Interviewer: The target is a DUF2795 domain-containing protein from Cystobacter: MDDPAGLVLALTQALRGAVFPLSRSQLVWLARENDAAASLLTRLSGLPEGVFASLAEVERALGVQAGEGTPATVPPPPSPNPR

The starting binder is a nanobody, numbered sequentially along its chain: QVQLVESGGGLVQAGGSLRLSCAASGRISIVLAMGWYRQAPGKQRELVAAIKINGETEYGDFVKGRFTISRGNAKNTVYLQMNSLSVEDTAVYYCAALVLPPYRYSDDSDDPVDYWGQGTQVTVSS

Predicted starting complex, target first:
Amino acid sequence: MDDPAGLVLALTQALRGAVFPLSRSQLVWLARENDAAASLLTRLSGLPEGVFASLAEVERALGVQAGEGTPATVPPPPSPNPR
Amino acid sequence: QVQLVESGGGLVQAGGSLRLSCAASGRISIVLAMGWYRQAPGKQRELVAAIKINGETEYGDFVKGRFTISRGNAKNTVYLQMNSLSVEDTAVYYCAALVLPPYRYSDDSDDPVDYWGQGTQVTVSS
Repeated sequence: MDDPAGLVLALTQALRGAVFPLSRSQLVWLARENDAAASLLTRLSGLPEGVFASLAEVERALGVQAGEGTPATVPPPPSPNPR
Repeated sequence: QVQLVESGGGLVQAGGSLRLSCAASGRISIVLAMGWYRQAPGKQRELVAAIKINGETEYGDFVKGRFTISRGNAKNTVYLQMNSLSVEDTAVYYCAALVLPPYRYSDDSDDPVDYWGQGTQVTVSS
């Protein structure tokens, strides 16, 4: 189904020009204007509400990470609404 | 607040060329798209050219290859090169931009906003 390397490439292209931080809805708007595939727009729309500080955060939230192996540990989730 | 500053309009002979420029400044995170619309007396405003953040362009049917929109080296700047002008091209030309504002924690809207320039007159004499 989904090729992780291909998804990471598609995400990078979909978020071309990004200036972080960005909200979920801003990610979707940017991806739409970059002509992202409907399936990628759907996945971005399904992300948790909140702000993303970098492309890596978006990749992690989607379950894909370019050039990384699988570290064994599960870190605690970041706070969705920092003070 | 976002400002669109247009320049390059004026009077030109039929068959001639003009180059319009527009720069967006102010409270901007990302410019998703920029472009030009025109309005002649008694006519509805119509798309001339637009360029999206991904470089994709769109032109009004009447352009027929005579105009070219491009991004400038300066941030958030576009140019419209207008060649082979005719009297039918006489209009006020408006720069427009679709802008994502910077994200703010205070729950301000983060939807894109359309901004418009004041317009620049292009007059083509026969």

Where do they meet?

Designer: The binder's three CDR loops cover a helical stretch of the target, including Gln26, Trp29, Leu30 and Glu33, and neighbouring loop residues such as Ser23, Asp35 and Val51. All structures and binding changes here are computed, not measured.

Interviewer: The first step is P101L in CDR3, where Pro101 makes a backbone hydrogen bond to target Gln26. How would binding shift?

Designer: It would likely weaken sharply, and the binder has no reliable placement. Proline's rigidity may help shape the loop in this sequence. The start remains the parent sequence, which changes only when a variant improves on it.

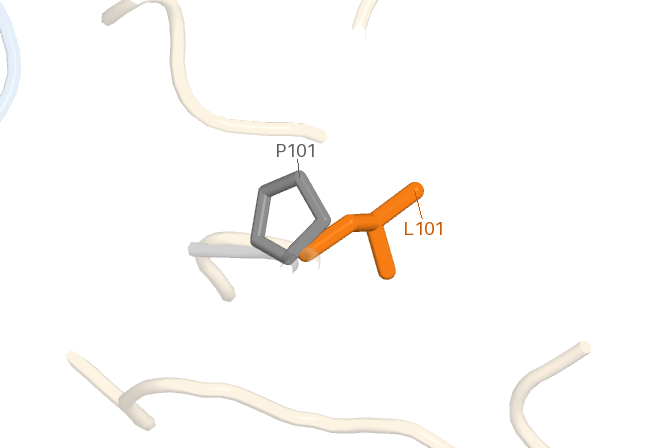
P101L laid onto the parent's pose, with the old side chain gray and the new one orange; target residues, otherwise blue, are too distant to appear. Each close-up shows one of several predicted models, with close polar atoms joined by dashes; the description keeps to bonds found in a majority of the models.

Interviewer: CDR3's Asp110 hydrogen-bonds to target Ser23 and Ser25 and rests against Gln26. Would D110Y mature affinity?

Designer: No, predicted affinity erodes, and the pose becomes uncertain. A bulky ring probably cannot replace a compact carboxylate beside the serine hydroxyls.

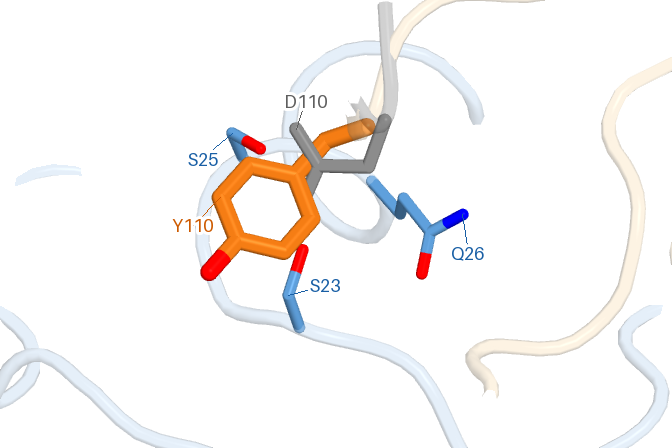
D110Y with target Ser23, Ser25 and Gln26.

Interviewer: Pro112, also in CDR3, lies against target Trp29. Is P112E enhancing, neutral or detrimental?

Designer: Strongly detrimental in the prediction, with no dependable pose. Proline stacks well on aromatic rings, and a flexible, charged glutamate is probably a poor substitute.

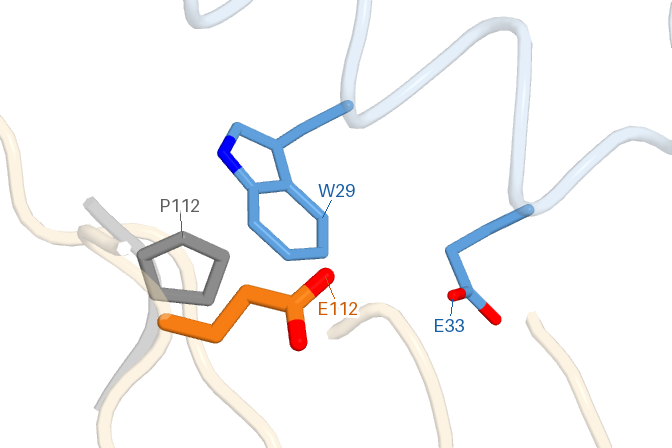
P112E laid onto the parent's pose, with target Trp29 and Glu33.

Interviewer: Would D110L, replacing the aspartate bonded to the target's serines, disrupt binding?

Designer: Yes, modelled binding weakens. The contacts are uncertain, but leucine's side chain cannot hydrogen-bond, which suggests that similar size is not enough.

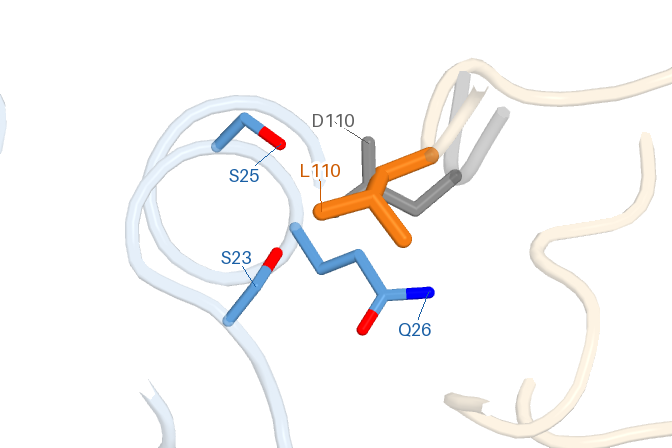
D110L with target Ser23, Ser25 and Gln26.

Interviewer: D110T offers those serines a hydroxyl instead. Would I regret ordering it?

Designer: Probably; predicted binding gets worse, and no clear pose emerges. Threonine is polar but may lack the reach or charge needed, so Asp110 stays.

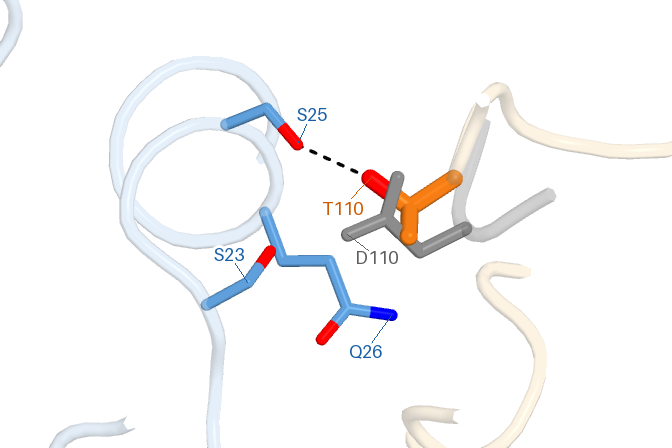
D110T with target Ser23, Ser25 and Gln26.

Interviewer: How would binding shift with P112F, replacing the proline against target Trp29 with an aromatic residue?

Designer: It would likely weaken greatly, leaving the placement in doubt. Since glutamate also fares badly, proline's compact shape or backbone constraint may matter more than hydrophobicity.

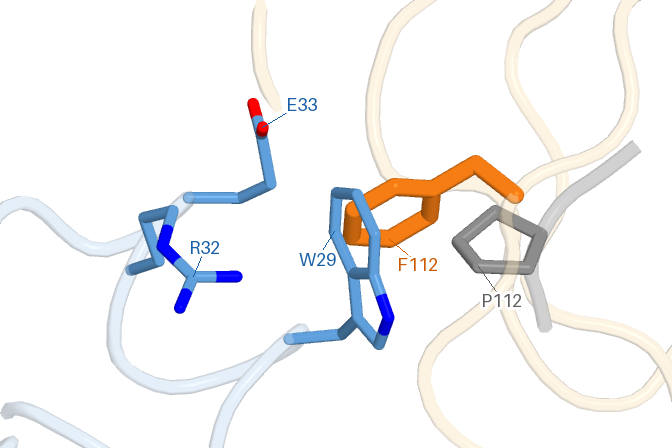
P112F laid onto the parent's pose, with target Trp29, Arg32 and Glu33.

Interviewer: In CDR2, Asn54 touches target Asn34 and hydrogen-bonds to Asp35. Would N54Y count as affinity-maturing?

Designer: No, expected affinity falls. There is no trustworthy pose, but tyrosine may be too long to reproduce the amide's hydrogen bond.

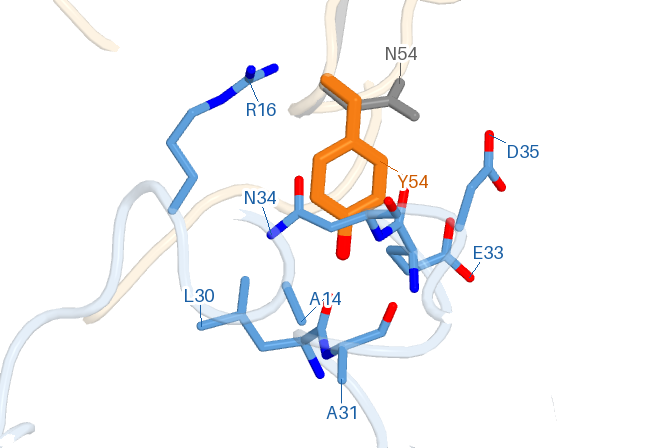
N54Y laid onto the parent's pose, with nearby target residues including Glu33, Asn34 and Asp35.

Interviewer: How would you classify N54W, at that same contact with target Asn34 and Asp35?

Designer: Detrimental to predicted affinity, again without a settled pose. Both aromatic substitutions suggest that this spot suits a small polar side chain.

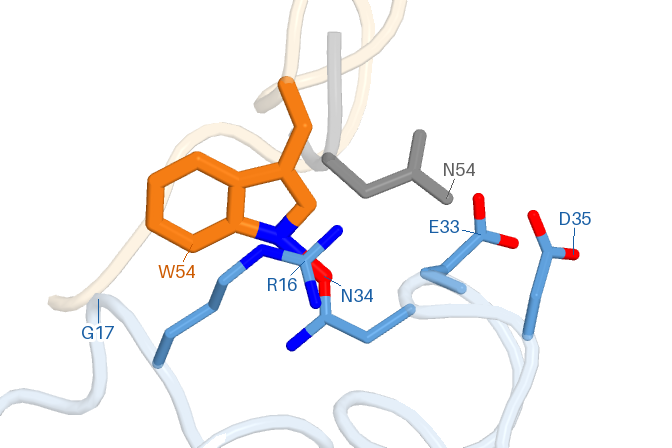
N54W with target Arg16, Gly17, Glu33, Asn34 and Asp35.

Interviewer: Its CDR2 neighbour Ile53 leans on target Glu33. Would I53H disrupt binding?

Designer: No, modelled binding looks undisturbed. The pose shifts, and His53 hydrogen-bonds to the backbone of target Arg16. Binder Ser29 and Tyr103 gain backbone hydrogen bonds to target Val19 and Pro21, respectively. Binder Ile30 trades target Val19 for Gly17, and binder Lys52 loses its packing against target Glu33. Gains and losses may cancel, and the substitution is not kept.

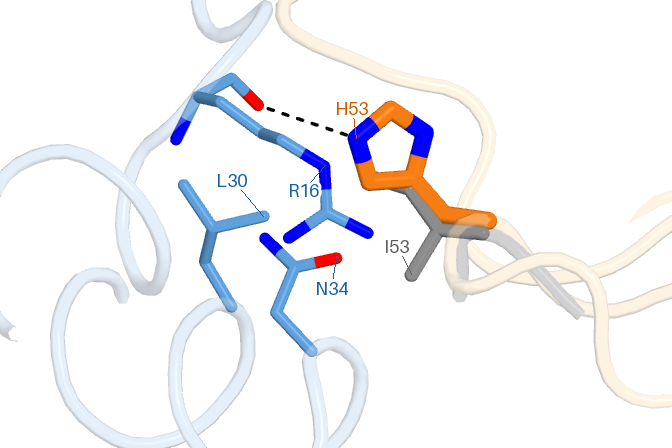
I53H with target Arg16, Leu30 and Asn34, the old binder laid onto the new pose.

Interviewer: CDR3's Leu100 sits against target Gln26. Is L100N something I'd regret ordering?

Designer: Probably; computed binding gets much worse, with no reliable arrangement. Asparagine is close in size, so the loss of nonpolar surface is a plausible cause.

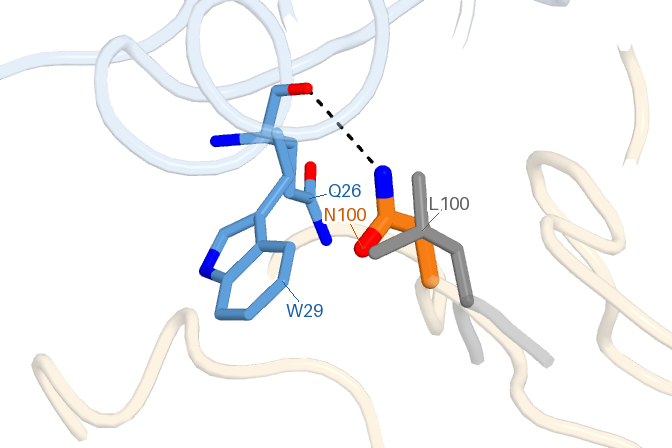
L100N with target Gln26 and Trp29.

Interviewer: Tyr103 in CDR3 contacts target Ser23 and Val51. How would binding respond to Y103H?

Designer: It would likely weaken a great deal. The pose is unresolved, but a more polar ring may be a poor partner for the target's valine.

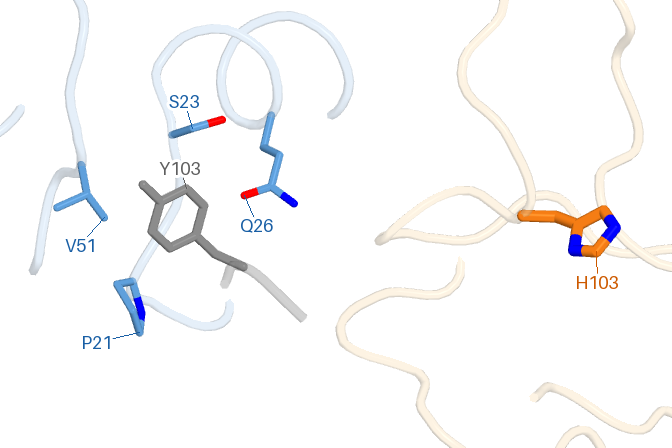
Y103H laid onto the parent's pose, with target Pro21, Ser23, Gln26 and Val51.

Interviewer: Would Y103L, at that same contact with target Ser23 and Val51, mature affinity?

Designer: Yes, predicted affinity rises greatly. Leu103 keeps those contacts and adds target Pro21, Leu22 and Gln26. A branched nonpolar side chain seems to fit this patch better than either flat ring. This variant becomes the parent sequence.

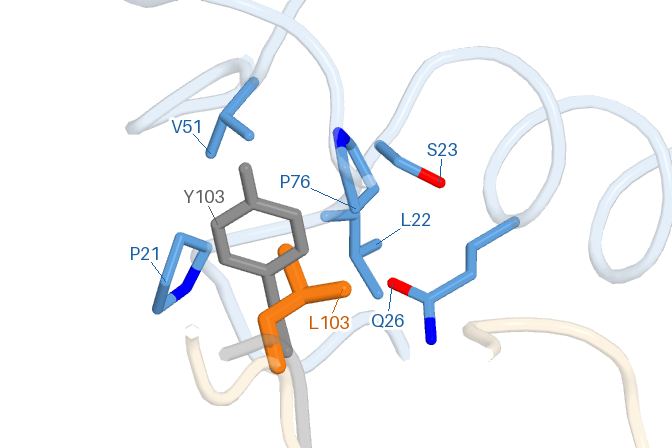
Y103L with target residues including Pro21, Leu22, Ser23, Gln26 and Val51, the old binder laid onto the new pose.

Interviewer: On this parent, how would you classify P101L, again replacing the proline whose backbone bonds to target Gln26?

Designer: Enhancing, by prediction, and it is carried forward. Leu101 keeps the backbone bond and adds nothing, so the contacts don't explain the gain. The same substitution is very harmful alongside binder Tyr103; perhaps Leu103 seats the loop well enough to make proline's rigidity unnecessary.

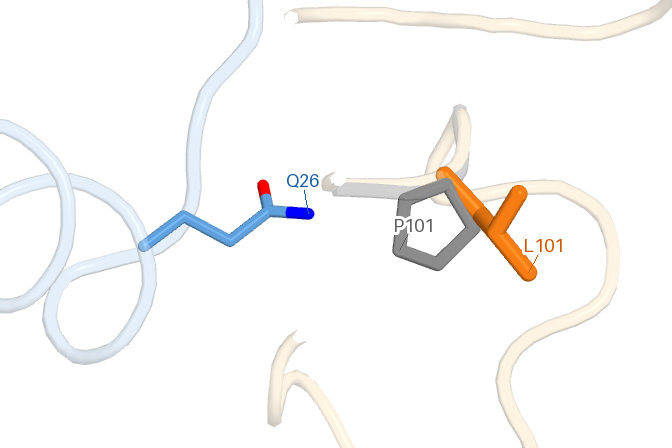
P101L with target Gln26.

Interviewer: CDR2's Glu56 sits near target Asp35, which is also negative. Would E56S disrupt binding?

Designer: No, it is expected to enhance binding. Ser56 only grazes the aspartate, so relief of charge repulsion is the likely reason. It joins the parent sequence.

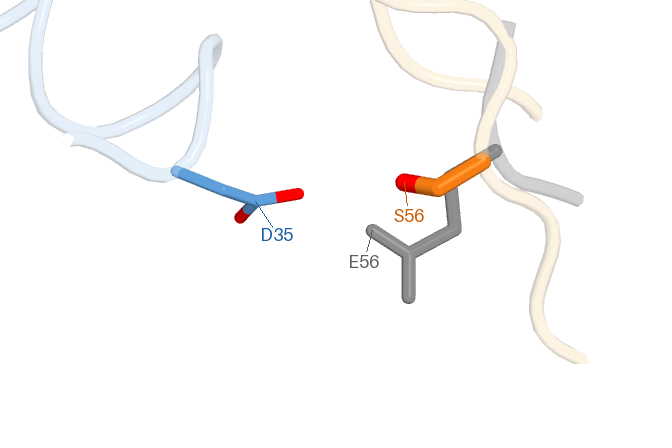
E56S with target Asp35.

Interviewer: Ser109 in CDR3 has no consistent contact with the target. Would I regret ordering S109D?

Designer: Not really; predicted binding is about the same. Aspartate finds no lasting partner either, which probably explains the indifference. The parent keeps serine.

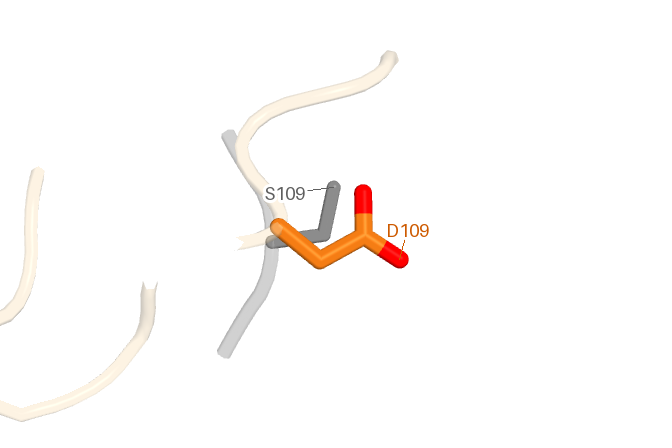
S109D, with no target residue near enough to draw.

Interviewer: CDR1's Ile30 nestles among target Ala18, Val19, Leu22 and Leu30. How would binding shift with I30K?

Designer: It would likely weaken severely, and the binder loses its well-defined placement. Burying a charge in that nonpolar patch is probably costly, so Ile30 stays.

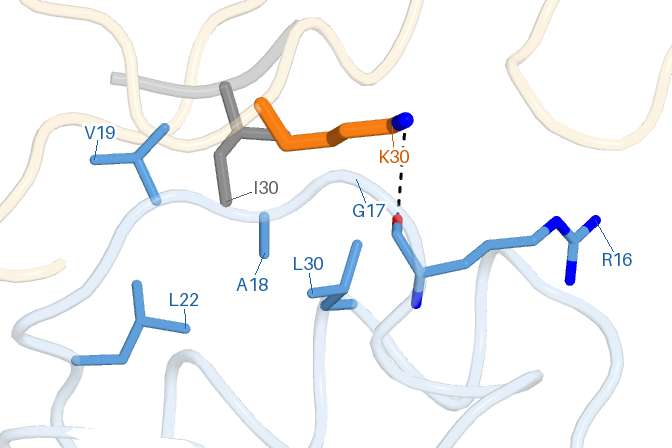
I30K with target Arg16, Gly17, Ala18, Val19, Leu22 and Leu30.

Interviewer: Binder Leu101 has that backbone hydrogen bond to target Gln26. Would L101S be an affinity-maturing step?

Designer: No, computed affinity erodes steeply. The pose moves, and Ser101 holds no stable contact with the target. A small polar residue may support the loop's shape less well than leucine or proline.

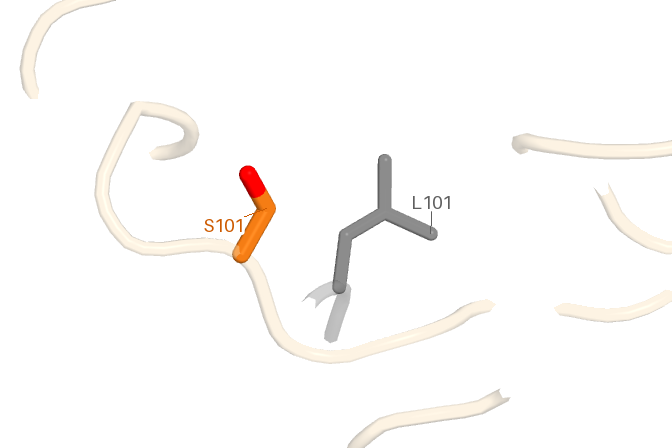
L101S, the old binder laid onto the new pose, with no target residue near enough to draw.

Interviewer: Which design ranks best overall?

Designer: The one carrying E56S+P101L+Y103L, predicted to bind far better than the start: QVQLVESGGGLVQAGGSLRLSCAASGRISIVLAMGWYRQAPGKQRELVAAIKINGSTEYGDFVKGRFTISRGNAKNTVYLQMNSLSVEDTAVYYCAALVLLPLRYSDDSDDPVDYWGQGTQVTVSS

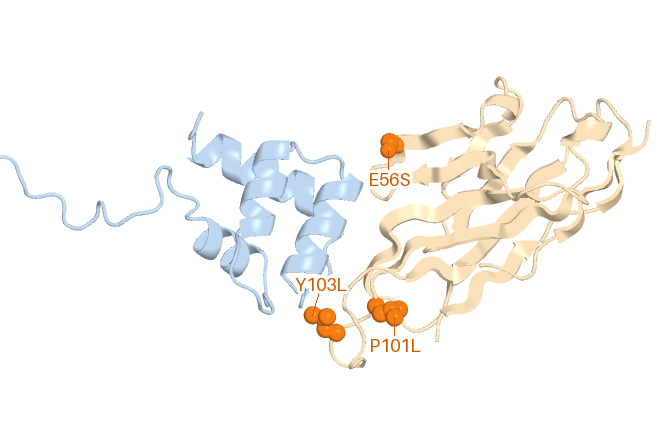
The whole final complex, with the target pale blue, the binder pale orange and the side chains of E56S+P101L+Y103L as orange spheres.

Interviewer: So what does this target want from a binder?

Designer: The predictions favor aliphatic packing: binder Ile30 against target Ala18, Val19, Leu22 and Leu30, binder Leu100 against target Gln26, and binder Leu103 against target Leu22, Ser23, Gln26 and Val51. They favor proline at binder position 112, facing target Trp29, and leucine at binder position 101 once Leu103 is present.

The preferred polar contacts are compact: binder Asp110 bonds to target Ser23, and binder Asn54 to target Asn34 and Asp35. That target aspartate also forms a salt bridge with binder Lys52, and neutral serine suits nearby binder position 56 better than glutamate.

On the binder, the predictions argue against lysine at 30, large aromatics at 54, polar replacements at 100, 101 or 103, and giving up Asp110 or Pro112. Histidine at 53 and aspartate at 109 are tolerated, with no expected gain.